The target is the cell wall-active antibiotics response LiaF-like C-terminal domain-containing protein from Bacillota.

Target sequence: MKKGKIIGVAGLAALAGSGYAAYKTMTKVKVLKATYDQVIAFNGSEKKYETFEGDSYAAVFAGVEIDLSEAEMVGDSASLRIYAEFAGVEITVPKDWNVKVDGIADKAGVSNQVDYRPDDTTSKRLTIDYNIKFAGLEIKRVDEEDTIEVEIEDEPSFGDPEIKESDAPAES

Starting minibinder sequence: RRALLVYAHYFVAFVKDNGIKEGDPLYEIATAAEQVSKNYDDRAKLEEILKALEEYKDNPYANGLIFFVEKKLR

Predicted structure:
Amino acid sequence: MKKGKIIGVAGLAALAGSGYAAYKTMTKVKVLKATYDQVIAFNGSEKKYETFEGDSYAAVFAGVEIDLSEAEMVGDSASLRIYAEFAGVEITVPKDWNVKVDGIADKAGVSNQVDYRPDDTTSKRLTIDYNIKFAGLEIKRVDEEDTIEVEIEDEPSFGDPEIKESDAPAES
Amino acid sequence: RRALLVYAHYFVAFVKDNGIKEGDPLYEIATAAEQVSKNYDDRAKLEEILKALEEYKDNPYANGLIFFVEKKLR
């Protein structure tokens, strides 16, 4: 039984103050639940896979760790879809998987530490597709140390009036 | 590492853009996020920050930051 659960009620908008656009965030979370299998909002989540056949994650005001380091892929290929907004997502992949990473990052930072080898047809293949905004995504292989710096890709979007004036964080 | 730093950066921006002032729990959580970013490689500072964040453990906006700091300290 997870501890401290007497008060850990998911609808904590009243405790966080309804004026922080909590209503808009909760509406967004409901839409995401129709599209993603793992939706983490206002929380932290760590999942370690024994087998992997694919999954999809949406993280909103959240921290997420996806640990594939010891996973056995079902079949020869699998996909992982990531949505993140005001969130951080870390993905650890096994040393021998051929990992393709692609997607859309807007006012976000992606640190992809894995090489894709399009000519390698014998390794298990993982495709990671991301759609992230105001978020950080890091993809690394097992046993690799954190890389010190990948520049945050926030420059073109910081001149956007909506970011500064329209409560872009709240528009989630 | 990168995920945490970017998350902290945009959480601070969110708090500032919503006009949240000193004394509000969200302001204090954002201050902690900024301190985590500044002290990412300082374990003693991160432990101090995590201890300060325990006052806000029932605030849903603190959960992601606490998760990352606890993971970093592991």

All structures and effects on binding described here are computational predictions, not measurements.

## Mutant 1

The replacements were H9→Y + Y61→F + F67→W. In the starting binder, H9 made no lasting target contact. On helix 4, Y61 lay against the target's F42 and F61, and F67 covered target strand residues G44, S45, E46, G63 and V64.

Engineered into the starting design, the set was predicted to tighten binding, and this mutant became the parent. Y9 stayed off the target, and W67 covered much the same patch as before. The binder shifted, its F61 additionally reaching target A21 and A22. Losing the hydroxyl may suit these nonpolar neighbours, and a broad indole may suit flat, glycine-rich strands, but no single replacement can be credited.

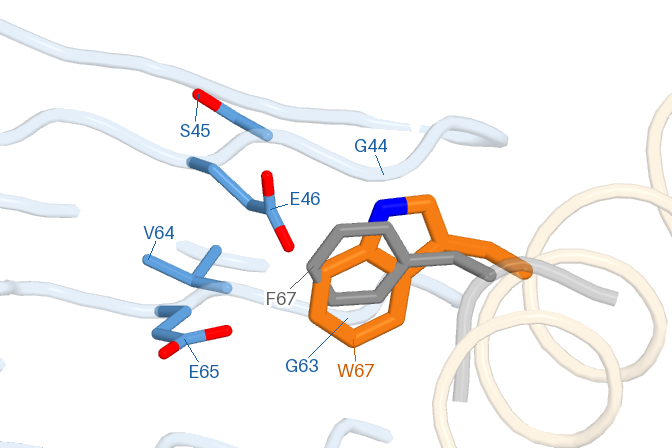
F67→W beside target G44, E46, G63 and V64, with the old side chain gray, the new one orange and target residues blue. In every panel, a dashed line is a polar contact in that particular model; the text follows the consensus of the predictions, so the two can differ.

## Mutant 2

F14→V changed a helix 1 residue whose ring touched the target's A21, F61 and F86.

This was likely a poorer binder than the parent, which was kept. Valine retained target F86 and met F134, but lost A21 and F61. In the altered pose, binder Y10 also lost its hydrogen bond to the target's K107 backbone. Valine is probably too short to span this aromatic patch.

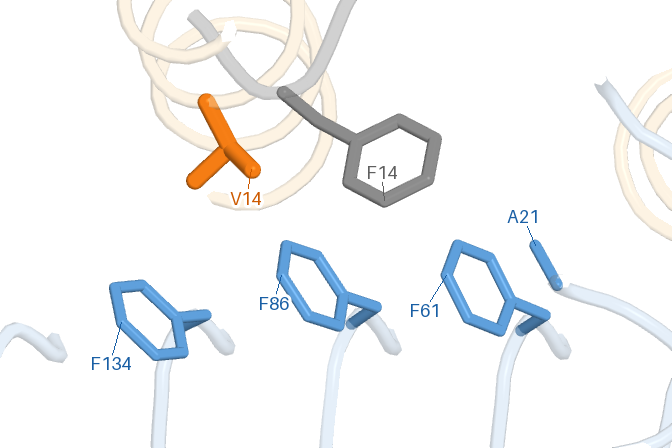
F14→V with target A21, F61, F86 and F134.

## Mutant 3

In D24→E + L26→F + F61→P, the binder's loop residue D24 had grazed target S18, which L26 on helix 2 also touched. Binder F61 had rested on target A21, A22, F42 and F61.

With these replacements, predicted binding weakened. E24 made no lasting contact, F26 reached target A21 and F61, and P61 lost A21. Proline offers less surface than phenylalanine and can strain a helix, although its share of the loss was not isolated.

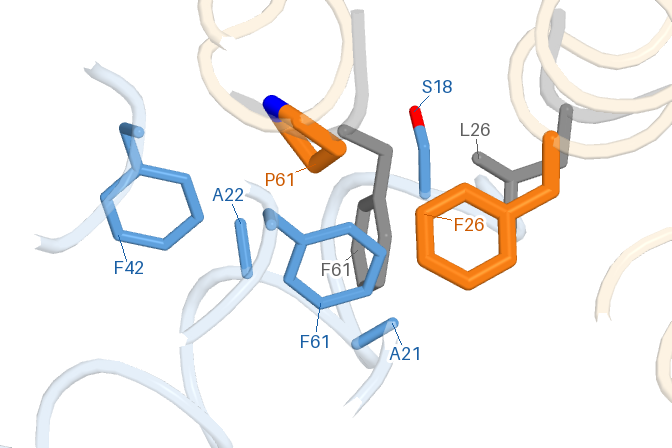
F61→P and L26→F near target S18, A21, A22, F42 and F61, with the old binder overlaid on the new pose.

## Mutant 4

R2→F altered the start of helix 1, where arginine only brushed the target's S111 and E138.

Introduced into the parent, it was predicted to strengthen binding and was carried forward. F2 spread across two target strands, G109 to S111 and G136 to E138, and its backbone hydrogen-bonded to E138. Binder R1 and A3 gained backbone hydrogen bonds to target E90 and E138, respectively. Glycines leave a strand's surface exposed, so the flat ring probably settled there and steadied the binder's N-terminus.

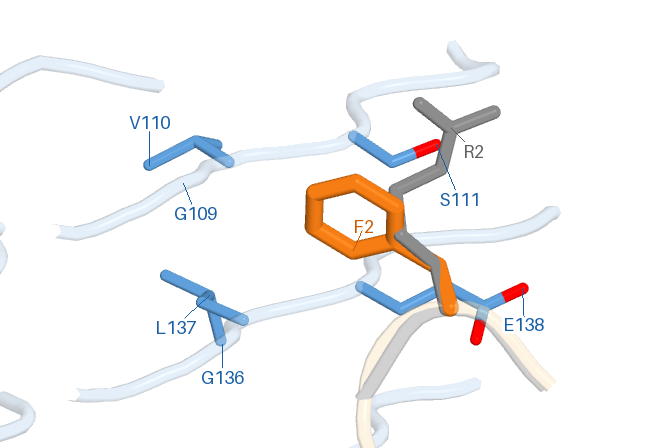
R2→F against target G109 to S111 and G136 to E138, with the old binder overlaid on the new pose.

## Mutant 5

The replacements were E34→D + N59→V + G64→S. Binder E34 had no lasting target contact, and loop residue N59 skimmed target L15. G64, on helix 4, lightly touched target F42, N43 and F61 to G63.

The mutant was likely a much poorer binder than the parent. D34 and V59 stayed off the target, while S64 touched target A62 and hydrogen-bonded to the target's F61 backbone. However, the backbone bonds just gained by binder R1 and A3 disappeared. Serine may have crowded a close approach, but this combination could not establish that.

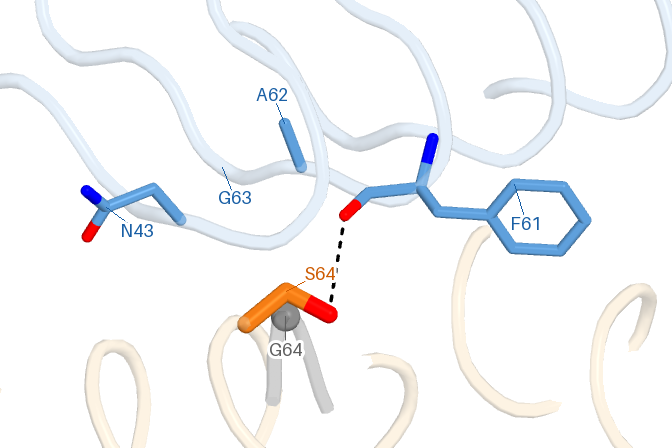
G64→S with target N43, F61, A62 and G63.

## Mutant 6

G64→S was next made alone, at the glycine lying close to target F61, A62 and G63.

With this replacement, modelled binding weakened, though less than in mutant 5. Serine again bonded to the target's F61 backbone, while binder Y7 lost its own bond to that backbone and A3 lost its bond to target E138. Even a small side chain seemed to disturb the fit here. A new hydrogen bond need not help if it displaces others.

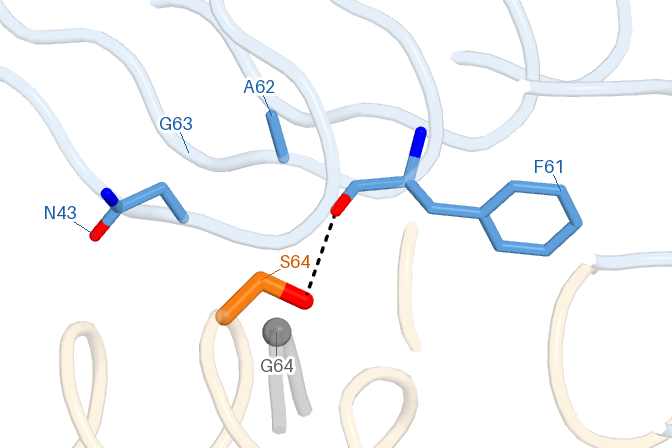
G64→S alone, beside target N43, F61, A62 and G63.

## Mutant 7

L5→K put a charge on helix 1 in place of a leucine with no lasting target contact.

Built into the parent, it was predicted to loosen binding sharply. K5 touched target V150, but the binder moved, and R1 and F2 lost their backbone hydrogen bonds to target E138. Leucine may have supported the binder's own fold or the seating of its N-terminus; the contacts alone do not explain so large an effect.

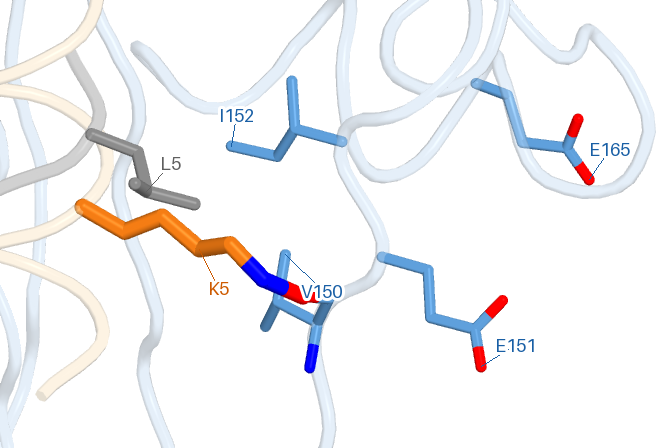
L5→K near target V150, E151, I152 and E165.

## Mutant 8

Y7→W + F14→Y + W67→Y exchanged aromatics for other aromatics. Binder Y7 had hydrogen-bonded to the backbone of target F61 and A62, touching both as well as F86 to G88. F14 had met target A21, F61 and F86, and W67 had covered target G44 to E46, G63 and V64.

The result was likely a far poorer binder than the parent. W7 kept target F86 and A87, hydrogen-bonding to the F86 backbone instead. Y14 retained only target F86, and Y67 only G44. Every new ring lost contacts, suggesting that shape and the placement of polar atoms mattered beyond simply being aromatic.

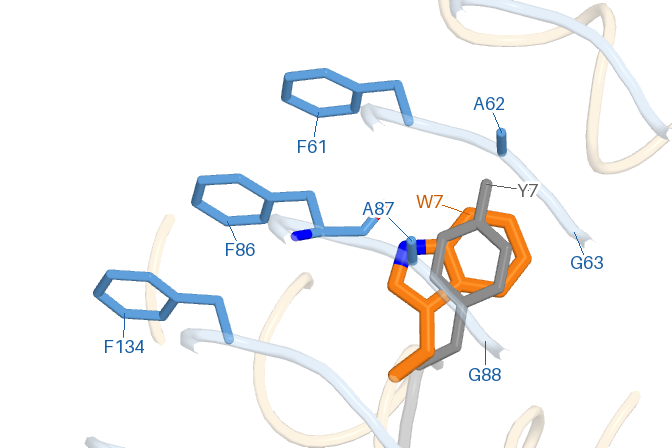
Y7→W among target F61 to G63, F86 to G88 and F134.

## Mutant 9

F2→V + Y10→L + W67→L made aromatic positions aliphatic. Binder F2 had spanned the target strands around G109 and G136, and W67 those around G44 and G63. Y10 had touched target F86, K107 and F134, hydrogen-bonding to the K107 backbone.

With this set, predicted binding fell steeply. The binder could not be placed reliably, so no new contacts can be described. Smaller, branched side chains probably could not stand in for broad rings, though their separate effects are unknown.

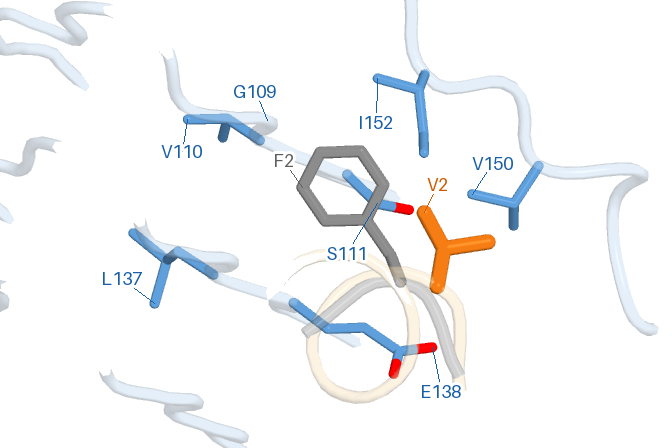
F2→V near target G109 to S111, L137 and E138 in an uncertain pose.

## Mutant 10

In F2→A + F14→W + P60→S, binder F2 had covered target G109 to S111 and G136 to E138, and F14 had met target A21, F61 and F86. P60, on helix 4, had rested on target G11, L12, L15 and F42.

Engineered into the parent, these replacements were predicted to loosen binding greatly. A2 merely grazed target E138, W14 traded target F61 for F134, and S60 kept only target F42. Losing the ring at position 2 plausibly contributed, given mutant 4, but the other positions also gave up nonpolar contacts.

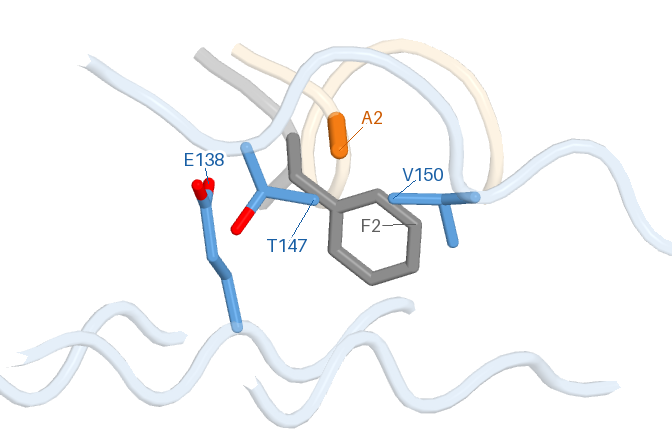
F2→A with target E138, T147 and V150, the old binder overlaid on the new pose.

## Mutant 11

F68→G removed a helix 4 ring that lay over the target's G63, G88 and E90.

This was likely a poorer binder than the parent. G68 made no lasting contact, and the N-terminus rearranged: binder A3 met target G63, while R1 lost its backbone bonds to target E90 and E138. The ring probably filled the space above the target's glycines, and glycine may also have destabilized the helix.

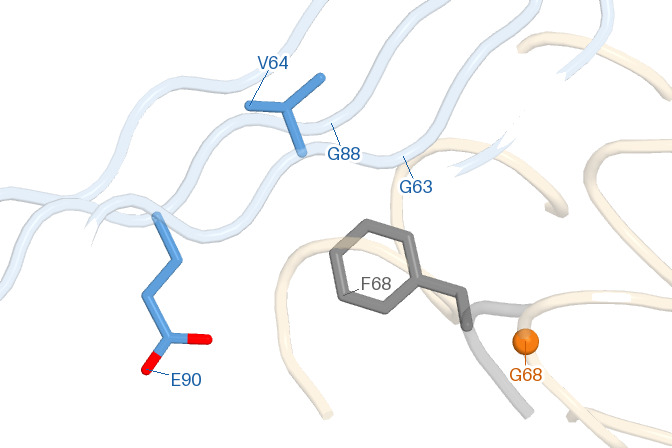
F68→G beside target G63, V64, G88 and E90.

## Mutant 12

The replacements were R1→W + L5→F + F61→E. The binder's R1 backbone had bonded to target E90 and E138, and L5 had no lasting contact. Binder F61 had touched target L15, A22, F42 and F61.

With this combination, computed binding weakened. W1 only skimmed the target, and F5 reached target I148. E61 hydrogen-bonded to the target's A22 backbone but lost L15 and F42. A carboxylate is probably ill suited to that nonpolar patch, although the lost bonds at position 1 could also account for the result.

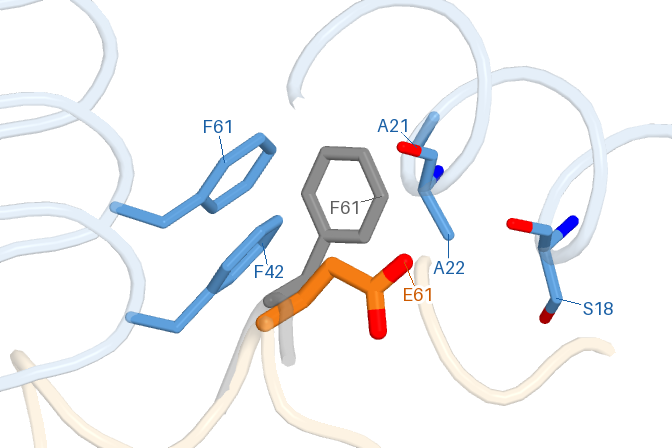
F61→E near target S18, A21, A22, F42 and F61, with the old binder overlaid on the new pose.

## Mutant 13

K71→R changed a helix 4 lysine that formed salt bridges with the target's E65 and E90.

Placed in the parent, it was predicted to preserve binding, and lysine was retained. R71 paired with target E46 and E65, exchanging one glutamate partner for another. This acidic patch appeared to accept either long, positively charged side chain.

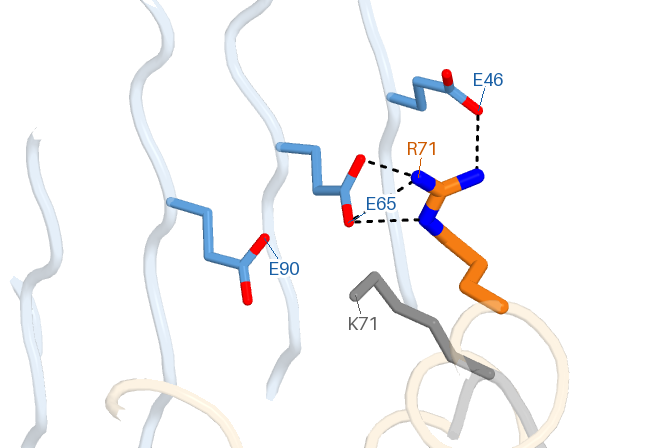
K71→R with target E46, E65 and E90.

## Mutant 14

F2→D + F61→M + W67→S altered separate parts of the interface. Binder F2 had covered the target strands around G109 and G136, and W67 those around G44 and G63. Binder F61 had met target L15, A22, F42 and F61.

The mutant was likely a much poorer binder than the parent, and no dependable bound arrangement emerged. As in mutant 9, the rings at positions 2 and 67 were lost together. Aspartate might also be repelled by target E138, but individual effects could not be separated.

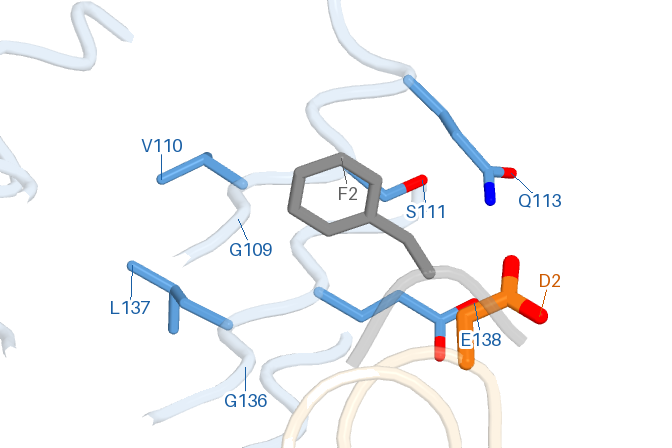
F2→D near target G109 to S111 and G136 to E138 in an uncertain pose.

## Mutant 15

In N59→V + N63→Q + G64→S, binder N59 had brushed target L15, and G64 had sat close to target F61 to G63. N63, on helix 4, had hydrogen-bonded to the target's F42 backbone.

With these replacements, predicted binding weakened markedly. V59 made no lasting contact, the longer Q63 lost the bond to target F42, and S64 again bonded to the target's F61 backbone. Both mutants combining N59→V with G64→S fared worse than G64→S alone. This hints that asparagine helped shape the loop before helix 4, though N59→V was never tested by itself.

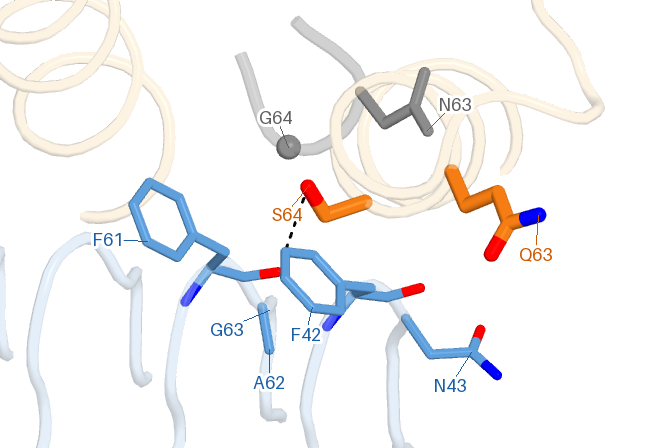
G64→S and N63→Q beside target F42, N43 and F61 to G63.

## Mutant 16

The replacements were R1→G + A13→Q + D42→N. Binder R1 had hydrogen-bonded to target E90 and E138 through its backbone, while A13 and D42 had no lasting target contact.

Engineered into the parent, the set was predicted to tighten binding, and this mutant became the new parent. G1 kept the bond to target E138 but not E90, and Q13 and N42 stayed off the target. The contacts do not explain the gain, though arginine's side chain appeared dispensable.

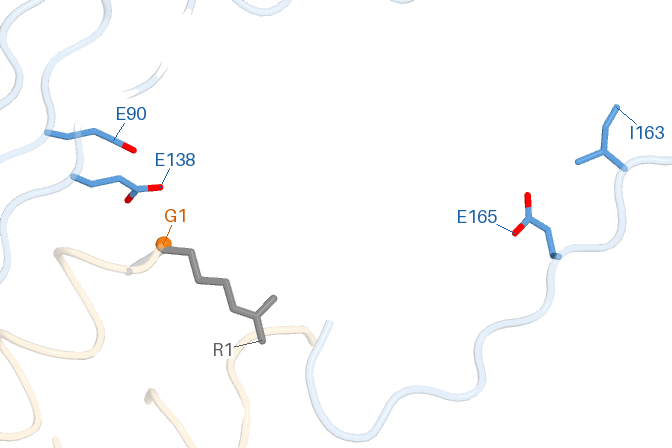
R1→G with target E90, E138, I163 and E165.

## Mutant 17

In S37→G + G64→S + K71→R, binder S37 on helix 2 had no lasting target contact. G64 had approached target F61 to G63, and K71 had paired with target E65 and E90.

This was likely a poorer binder than the parent. G37 stayed off the target, and R71 paired with target E46 and E65. S64 bonded to the target's F61 backbone, while binder Y7 lost its bonds to target F61 and A62. Serine was the likeliest cause, since K71→R alone had been neutral.

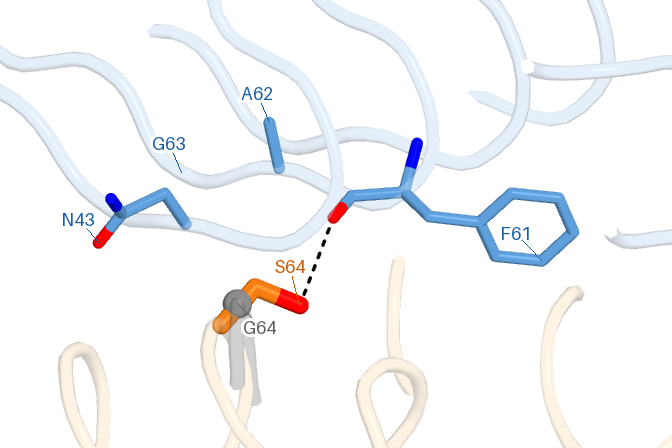
G64→S near target N43, F61, A62 and G63.

## Mutant 18

D17→A + G64→S + K71→R included a helix 1 aspartate with no lasting target contact. Binder G64 had lain near target F61 to G63, and K71 had bridged target E65 and E90.

With this set, modelled binding weakened. A17 stayed off the target, and S64 and R71 found the same partners as in mutant 17. Binder Y7 again lost its bonds to target F61 and A62, and G1 its bond to target E138. The repetition suggests that serine interfered with Y7's fit.

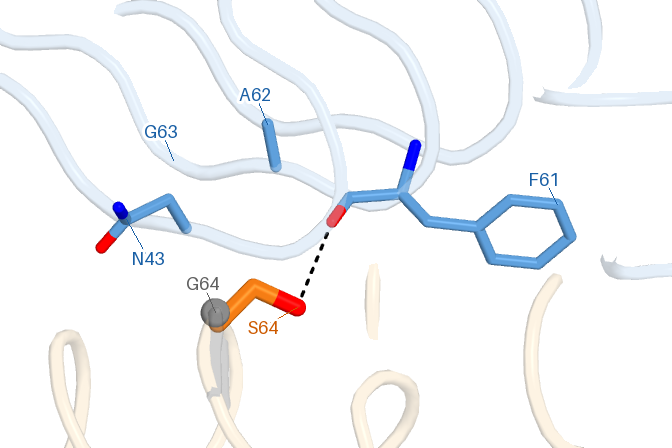
G64→S beside target N43 and F61 to G63, with the old binder overlaid on the new pose.

## The resulting design

Mutant 16 was the best overall, carrying R1→G + R2→F + H9→Y + A13→Q + D42→N + Y61→F + F67→W. Its interface was modelled with confidence, and it was predicted to bind far better than the starting design.

Final sequence: GFALLVYAYYFVQFVKDNGIKEGDPLYEIATAAEQVSKNYDNRAKLEEILKALEEYKDNPFANGLIWFVEKKLR

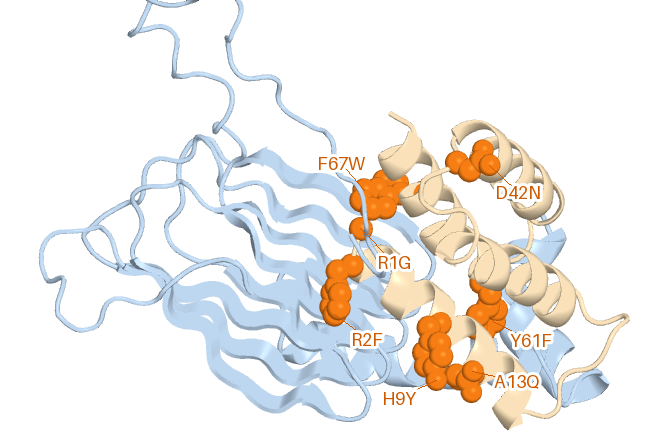
The final complex, with the target pale blue, the binder pale orange and side chains that differ from the start as orange spheres.

## What the predictions favored

Binder helices 1 and 4 carried the interface, largely through aromatic rings. The predictions favored F2 over the target strand bearing G109, F68 over target G63 and G88, and F14 against target A21, F61 and F86; single replacements supported each. Evidence from combinations also favored W67 over target G44 and G63, binder F61 between target A22 and F42, and tyrosines at 7 and 10, which added hydrogen bonds to the target's backbone.

The favored polar features were backbone bonds from binder residues 1 to 3 to target E138, N63 bonded to the target's F42 backbone, and lysine or arginine at 71 facing the glutamates around target E65. Position 64 fared best as glycine, and position 5 as leucine.

The predictions argued against shrinking the interface rings, treating aromatics as interchangeable, introducing lysine at 5, or adding even a serine side chain at 64.